# Reshaping a nanobody's interface with a SnoaL-like protein

The target was a bacterial SnoaL-like domain-containing protein.

Target sequence: MNTLEIANKLVALCKEGKFDEARVLYAPEAVSVEAGGPPGQSREAVGLAAIQAKGEWWTANHEVHSWQVAGPWPHDDRFIVGFKFDVTMKPTKQRFTMEEMALYTVKDGKIVREEFFYSMGQ

Starting nanobody (both chains numbered sequentially): EVQLVESGGGLVQPGGSLRLSCAASGFTFSKYNMSWVRQAPGKGLEWIGRIDTDGDTLYNPSLKSLVTISRDNSKNTLYLQMNSLRAEDTATYYCARLPMEDSTVSGGFKGFFFYWGQGTTVTVSS

In silico complex, binder last:
């Protein structure tokens, strides 16, 4: 699959709420990068197992009420997707809307990198 | 700019008590829920609890008997009182600013969309 085909398939799966199934599009060595985090901790999850564990942690700690997926916006070997989630954070019981943009890099018909962009708040 | 600075960490004997402080600046402290989080050496992050803008608290059930969170909005300061400390309470302790209730925030799936302090280290040892 070329970059656009991968991007369209990722967006289609995410719109259906099939976020775990979308990882079939990832290379085993894929890297996931967060925009923020605690000081002294790596923002990178290296490899599909680490990415999957990160997703499992998120799902265990959030109740998702609804979601929206925007895009894709492709260019060369990369594409951007926008995500918006209406969630309750289970430990704190706070409800809020999460927004982020994700930049995906494709190599050899697989996603090799995802990089998230979000504000830490004002 | 938003800043959170923890203090009050150090060496304490088992069974001892310690009060941590978090000085907040760069935002209207009284409008935000606040949280404490810790990380023991070689372990993942562990959520301790949060305090809302009205002073109501919610704790991790496994830590509820050991900790008390309070805030002083006039001093822009968050507190964590810890009692009956054990060796397993050795960790770096962070304060964090939570999103406002029903707000829209930017954040990743597993991202830490909190503002975080630098942490203060507590060591529980004889």
């Amino acid at each position: 699959m070329n970059t656009l085909e991968i991007a369209n398939k990722l967006v289609a799966l995410c719109k259906e709420g099939k976020f775990d199934e979308a990882r079939v599009l990832y290379a085993p060595e894929a890297v996931s990068v967060e925009a923020g985090g605690p000081p002294g901790q790596s923002r990178e999850a290296v490899g599909l197992a680490a990415i999957q564990a990160k997703g499992e942690w998120w799902t265990a700690n959030h109740e998702v009420h609804s979601w929206q997926v925007a895009g894709p916006w492709p260019h060369d070997d990369r594409f951007i997707v926008g995500f918006k989630f209406d969630v309750t954070m289970k430990p704190t019981k706070q409800r809020f809307t999460m927004e982020e943009m994700a930049l995906y890099t494709v190599k050899d018909g697989k996603i090799v990198r995802e990089e998230f962009f979000y504000s830490m708040g004002q | 700019e938003v800043q959170l600075v923890e203090s009050g960490g150090g060496l304490v004997q088992p069974g001892g008590s310690l009060r941590l402080s978090c000085a907040a600046s760069g935002f209207t402290f009284s409008k935000y829920n606040m949280s404490w989080v810790r990380q023991a050496p070689g372990k993942g992050l562990e959520w301790i609890g949060r305090i809302d803008t009205d002073g109501d608290t919610l704790y991790n059930p496994s830590l509820k008997s050991l900790v008390t969170i309070s805030r002083d909005n006039s001093k822009n300061t968050l507190y964590l009182q810890m009692n009956s400390l054990r060796a397993e309470d050795t960790a770096t302790y962070y304060c964090a600013r939570l999103p406002m209730e029903d707000s829209t925030v930017s954040g990743g799936f597993k991202g830490f969309f909190f503002y975080w302090g630098q942490g203060t280290t507590v060591t529980v040892s004889s």

All structures and effects on binding described here were computed, not measured.

## Trial 1: Val105Gly

The Val105Gly variant was predicted to bind about as strongly as the starting nanobody. In the binder's CDR3 loop, Val105 had rested on target Phe96 and formed backbone hydrogen bonds with target strand residues Thr97 and Glu99. Glycine gave these up, and binder Glu101 and Gly107 also lost hydrogen bonds. The contacts did not explain why this was tolerated. The starting design remained the template, the best design so far and the basis for the next trial.

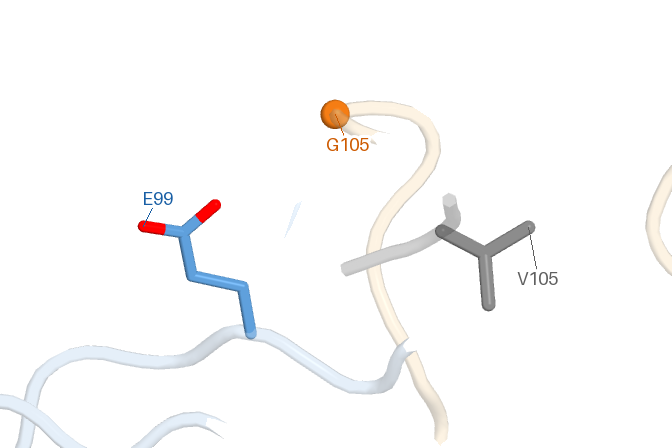
Val105Gly near target Glu99, with the old binder overlaid on the new pose, the old residue in gray, the new in orange and the target in blue. Dashes in these pictures mark polar contacts in a single prediction; the description keeps to bonds found in a majority of the models.

## Trial 2: Gly108His

For Gly108His in CDR3, predicted binding moved in neither direction. Glycine had only grazed the target, whereas histidine hydrogen-bonded to target Glu100 and lay against Phe116. Binder Glu101 lost its bond to the backbone of target Arg95, which may have offset the gain. The template was unchanged.

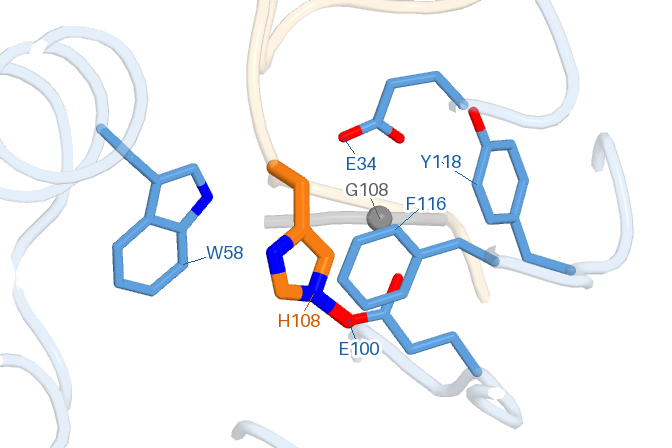
Gly108His among target Glu34, Trp58, Glu100, Phe116 and Tyr118.

## Trial 3: Phe113Ala

In the predictions, Phe113Ala appeared to boost binding. This CDR3 phenylalanine had pressed against target Met89, Phe96 and Met98, while alanine hardly reached the latter two. Losing hydrophobic contact is usually costly, so the contacts alone did not explain the gain, though the ring may have crowded the loop. The variant became the template.

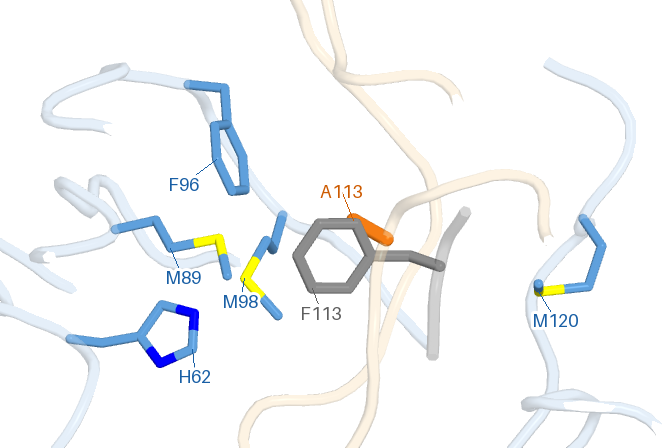
Phe113Ala beside target Met89, Phe96 and Met98.

## Trial 4: Leu98Tyr

Placed in the template, Leu98Tyr shifted predicted binding sharply for the worse. Near the start of CDR3, leucine had nestled against target Thr92 and Gln94. The variant could not be placed reliably on the target, so a poor fit for the longer, rigid tyrosine was only an inference. Leucine stayed.

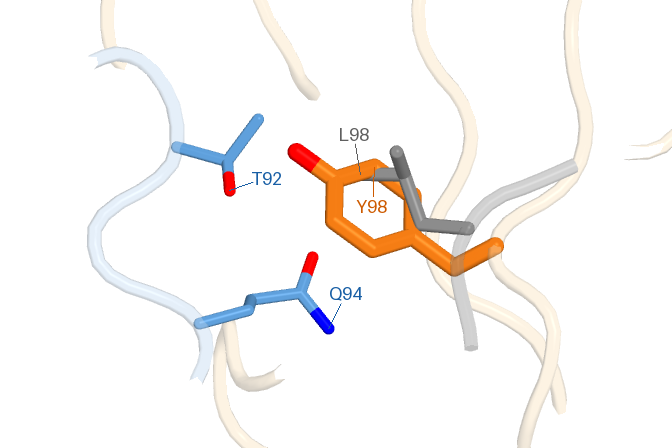
Leu98Tyr near target Thr92 and Gln94, with the variant overlaid on the earlier pose.

## Trial 5: Ser106Gln

The predicted affinity conferred by Ser106Gln exceeded that of the template. This CDR3 serine had touched target loop residues Tyr118 and Ser119. Glutamine kept the Tyr118 contact, reached target Glu99 and hydrogen-bonded to the Ser119 backbone. A longer polar side chain seemed better able to bridge strand and loop, and the replacement was carried forward.

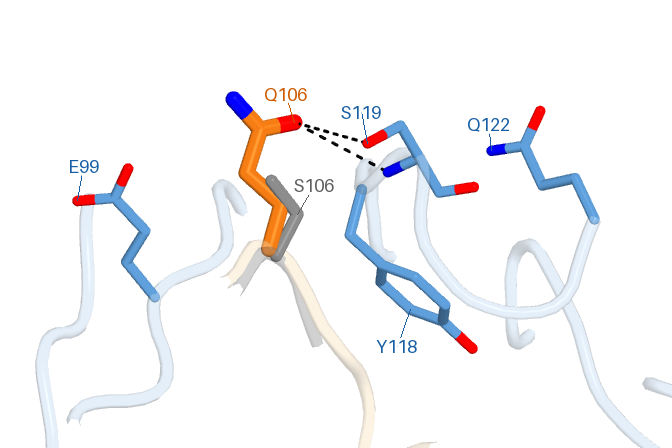
Ser106Gln with target Glu99, Tyr118 and Ser119.

## Trial 6: Gly107Tyr

Built from the updated template, the Gly107Tyr variant was predicted to be the weaker binder. Tyrosine gained contact with target Met98 but lost the backbone hydrogen bond between this CDR3 position and target Glu99. Binder Glu101, Tyr115 and Trp116 also lost contacts, suggesting that making room for the ring disturbed the wider interface. Glycine was retained.

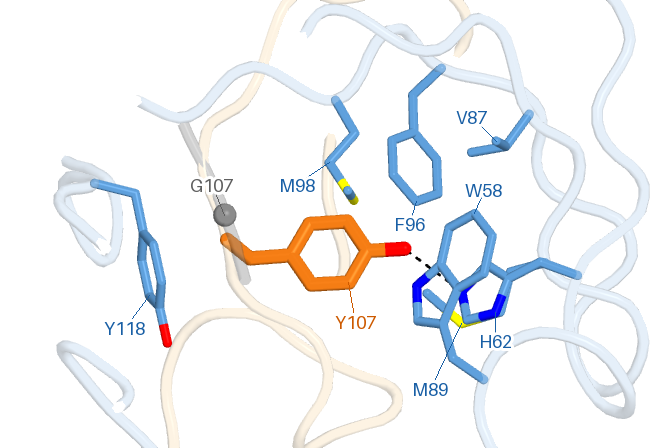
Gly107Tyr among target Trp58, Phe96, Met98 and Tyr118.

## Trial 7: Met100Ser, Ser103Tyr and Val105Tyr

The variant combining Met100Ser, Ser103Tyr and Val105Tyr in CDR3 was expected to bind far less strongly. Binder Met100 had scarcely met the target, while Ser103 and Val105 had paired their backbones with the target strand containing Thr97. Two bulky rings might have upset that pairing, but no dependable complex emerged, and this trial could not assign blame. The template stood.

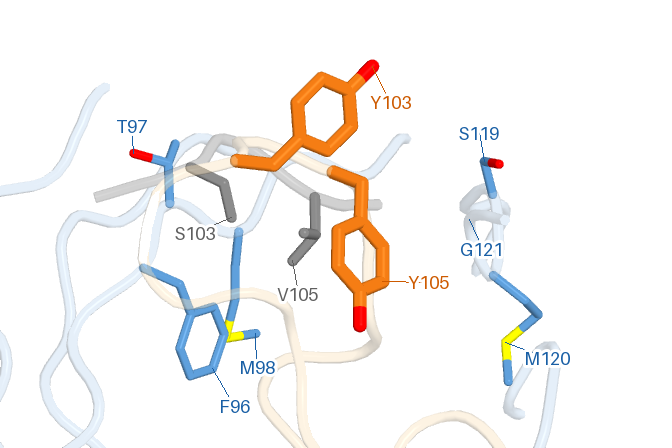
Val105Tyr and Ser103Tyr near target Phe96, Thr97, Met98 and Met120.

## Trial 8: Pro99Trp, Phe109Val and Lys110Gln

With Pro99Trp, Phe109Val and Lys110Gln in CDR3, predicted binding went steeply downward. Proline had contacted target Gln94 and Phe96, phenylalanine had sat among target Trp58, Phe85, Met98 and Phe116, and lysine had lain against target Glu34. The replacements removed a backbone constraint, an aromatic anchor and a positive charge at once. Any could have mattered, and the modelled pose was too uncertain to interpret. None was kept.

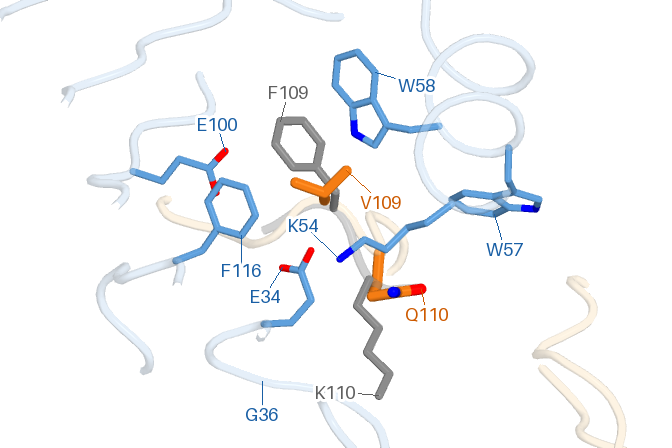
Phe109Val and Lys110Gln with target Glu34, Lys54, Trp58 and Phe116.

## Trial 9: Met100Ser

On its own, Met100Ser appeared to compromise predicted binding severely. Neither side chain made much contact with the target, but neighboring binder Glu101 lost both its packing and its hydrogen bond with target Arg95. Similar bond losses had been tolerated earlier, so methionine may have had a broader role in shaping CDR3. This replacement could have sufficed for the drop in trial 7, and it was discarded.

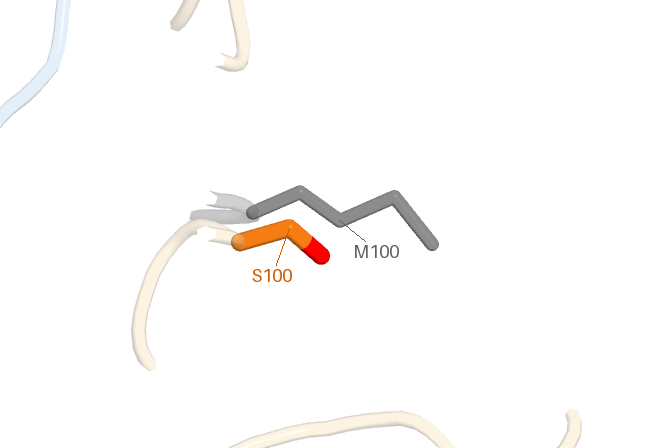
Met100Ser, with no target residue near enough to draw.

## Trial 10: Val105Ile, Gly111Tyr and Tyr115Trp

Introduced together into the template's CDR3, Val105Ile, Gly111Tyr and Tyr115Trp produced a large favorable shift in predicted binding. Isoleucine preserved valine's backbone bonds and extended its hydrophobic contact from target Phe96 to Met98 and Met120. Where glycine had offered almost nothing, Tyr111 lay against target loop residues Gly37, Pro38 and Gln41 and hydrogen-bonded to the Ser42 backbone. Trp115 touched target Met120, as tyrosine had.

Binder Lys110, Phe112 and Phe114 also gained contacts, although framework Leu45 lost one. No single replacement could be credited, and all three entered the template.

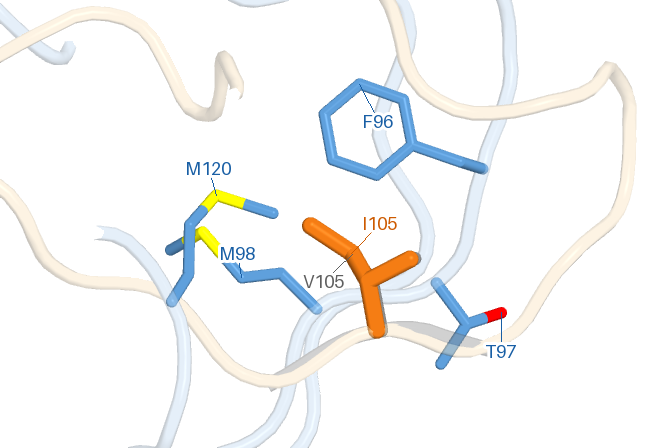
Val105Ile beside target Phe96, Thr97, Met98 and Met120.

## Trial 11: Glu101Met, Ile105Met and Tyr111Ala

The computed affinity with Glu101Met, Ile105Met and Tyr111Ala trailed far behind the template's. In CDR3, Met101 touched target Gln94 but lacked glutamate's hydrogen bond to the Arg95 backbone. Met105 kept the strand pairing but lost target Met98, and Ala111 retained only target Pro38 from tyrosine's contacts. Binder Gln106 and Lys110 lost hydrogen bonds too. These losses plausibly added up, and the set was dropped.

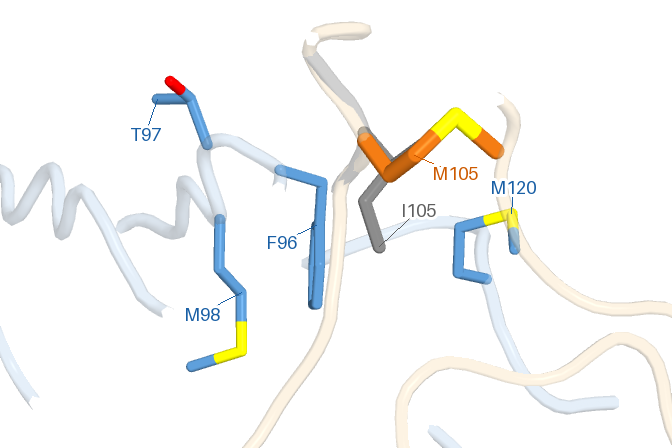
Ile105Met beside target Phe96, Thr97, Met98 and Met120.

## Trial 12: Ala113Pro

Made from the same template, the Ala113Pro variant was modelled as neither clearly stronger nor weaker. Alanine by now touched target Phe96 and Met120, while proline met Met89, Phe96 and Met98. Contacts elsewhere were both gained and lost. This hydrophobic patch seemed to accept either compact residue, and alanine stayed.

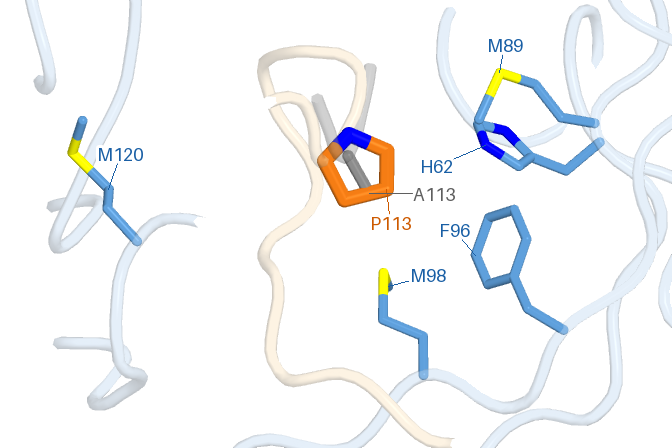
Ala113Pro with target Met89, Phe96, Met98 and Met120.

## Trial 13: Leu98Gln, Gln106Thr and Gly108Tyr

The variant carrying Leu98Gln, Gln106Thr and Gly108Tyr was predicted to bind much less strongly. These CDR3 replacements put a polar group where leucine had met target Thr92 and Gln94, shortened the side chain that reached target Glu99 and Ser119, and added a ring in place of glycine. No trustworthy pose showed what each did, and the template was kept.

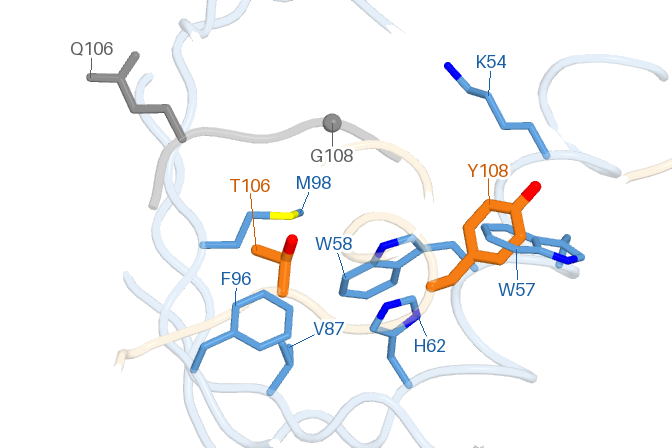
Gly108Tyr and Gln106Thr overlaid on the earlier pose, with target Trp57, Trp58, Phe96 and Met98.

## Trial 14: Gln106Ser

For Gln106Ser, the direction of predicted binding was downward. Serine still touched target Tyr118 and Ser119, but it lost the contact with target Glu99 and the hydrogen bonds to the Ser119 and Met120 backbones. This mirrored trial 5 and supported the idea that reach mattered here. Glutamine remained.

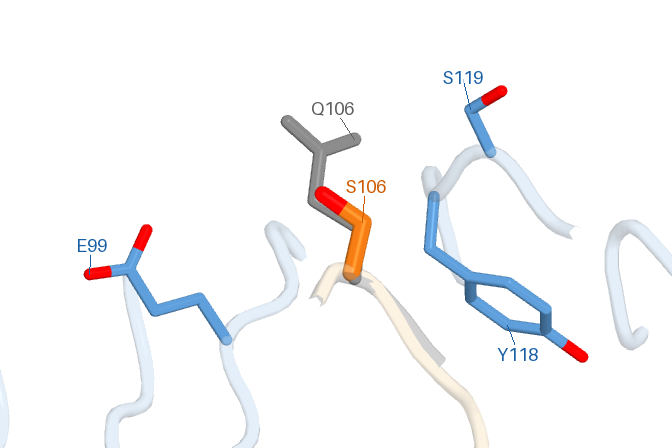
Gln106Ser with target Glu99, Tyr118 and Ser119.

## Trial 15: Leu58Phe, Phe114Tyr and Trp115Tyr

According to the calculations, Leu58Phe, Phe114Tyr and Trp115Tyr together greatly compromised binding. Leu58 in CDR2 had rested on target Thr92 and Lys93. In CDR3, Phe114 had met target Met89 and Thr92, and Trp115 had met target Met120. Extra bulk or a new hydroxyl near Thr92 may have fitted poorly, but without a reliable complex the cause stayed open. None was adopted.

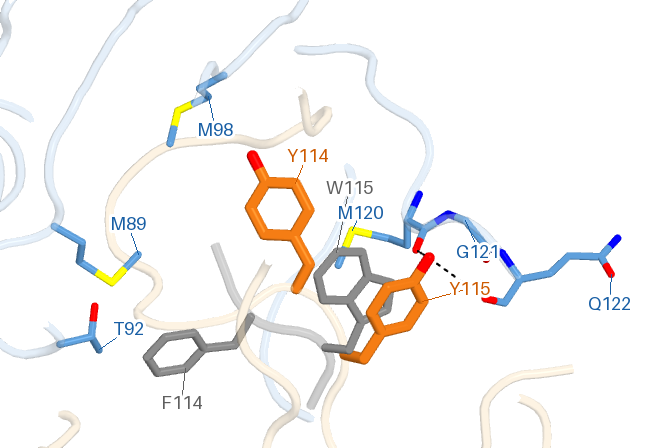
Phe114Tyr and Trp115Tyr near target Met89, Thr92, Met98 and Met120.

## Trial 16: Gly108Tyr

The template with Gly108Tyr alone was predicted to be the weaker binder. Unlike glycine, tyrosine leaned on target Gly36, Gly37, Tyr118 and Met120, but binder Gln106 lost its backbone bond to Met120. Histidine had been tolerated in the starting design, so tyrosine's particular placement or the altered loop may have mattered more than bulk as such. The decline was smaller than in trial 13, suggesting that the other replacements there had contributed. Glycine was kept.

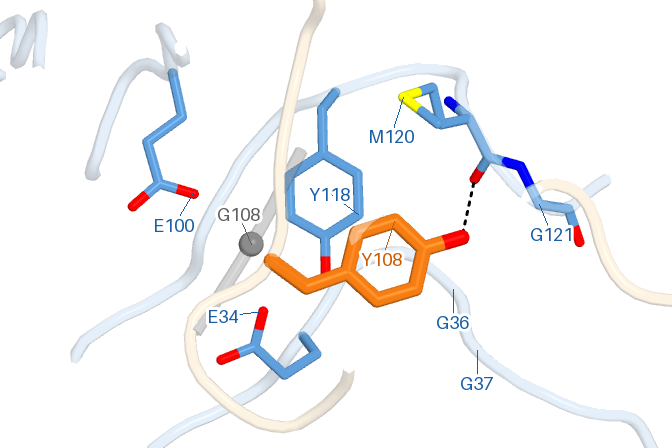
Gly108Tyr among target Gly36, Gly37, Tyr118 and Met120.

## The resulting design

The best design was the variant from trial 10, carrying Val105Ile, Ser106Gln, Gly111Tyr, Phe113Ala and Tyr115Trp. It was predicted to bind far better than the starting nanobody, with a confidently modelled interface.

Final sequence: EVQLVESGGGLVQPGGSLRLSCAASGFTFSKYNMSWVRQAPGKGLEWIGRIDTDGDTLYNPSLKSLVTISRDNSKNTLYLQMNSLRAEDTATYYCARLPMEDSTIQGGFKYFAFWWGQGTTVTVSS

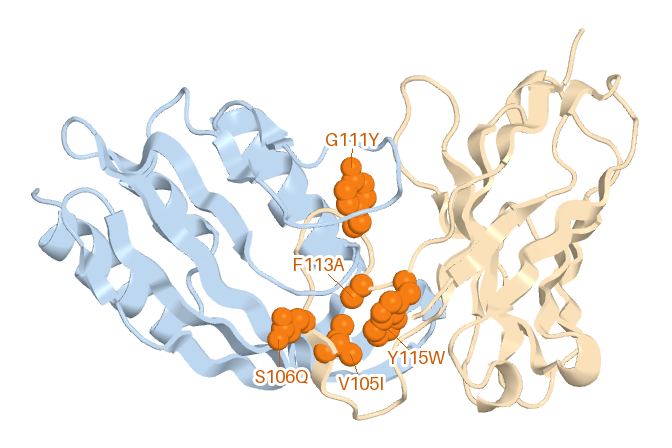
The final complex, with the target in pale blue, the binder in pale orange and side chains that differ from the start as orange spheres.

## What this target wants from a binder

The predictions favored a CDR3 whose residues 102 to 107 ran along the target strand from Arg95 to Glu99, pairing backbone with backbone. Binder Phe109 sat among target Trp58, Phe85 and Phe116, while binder Trp47, Leu58, Leu98 and Phe114 gathered around target Thr92.

The clearest preferences in the binder were a long polar glutamine at 106, a compact alanine or proline at 113, leucine over tyrosine at 98, and methionine over serine at 100 despite its scant contact. Branched, hydrophobic Ile105 and aromatic Tyr111 and Trp115 were favored as a group, covering the target's Phe96, Met98 and Met120 and its loop around Pro38.

The predictions argued against tyrosine in place of binder Gly107 or Gly108, and against phenylalanine at 113. At each of these positions, the ring made more contact with the target yet lowered expected binding.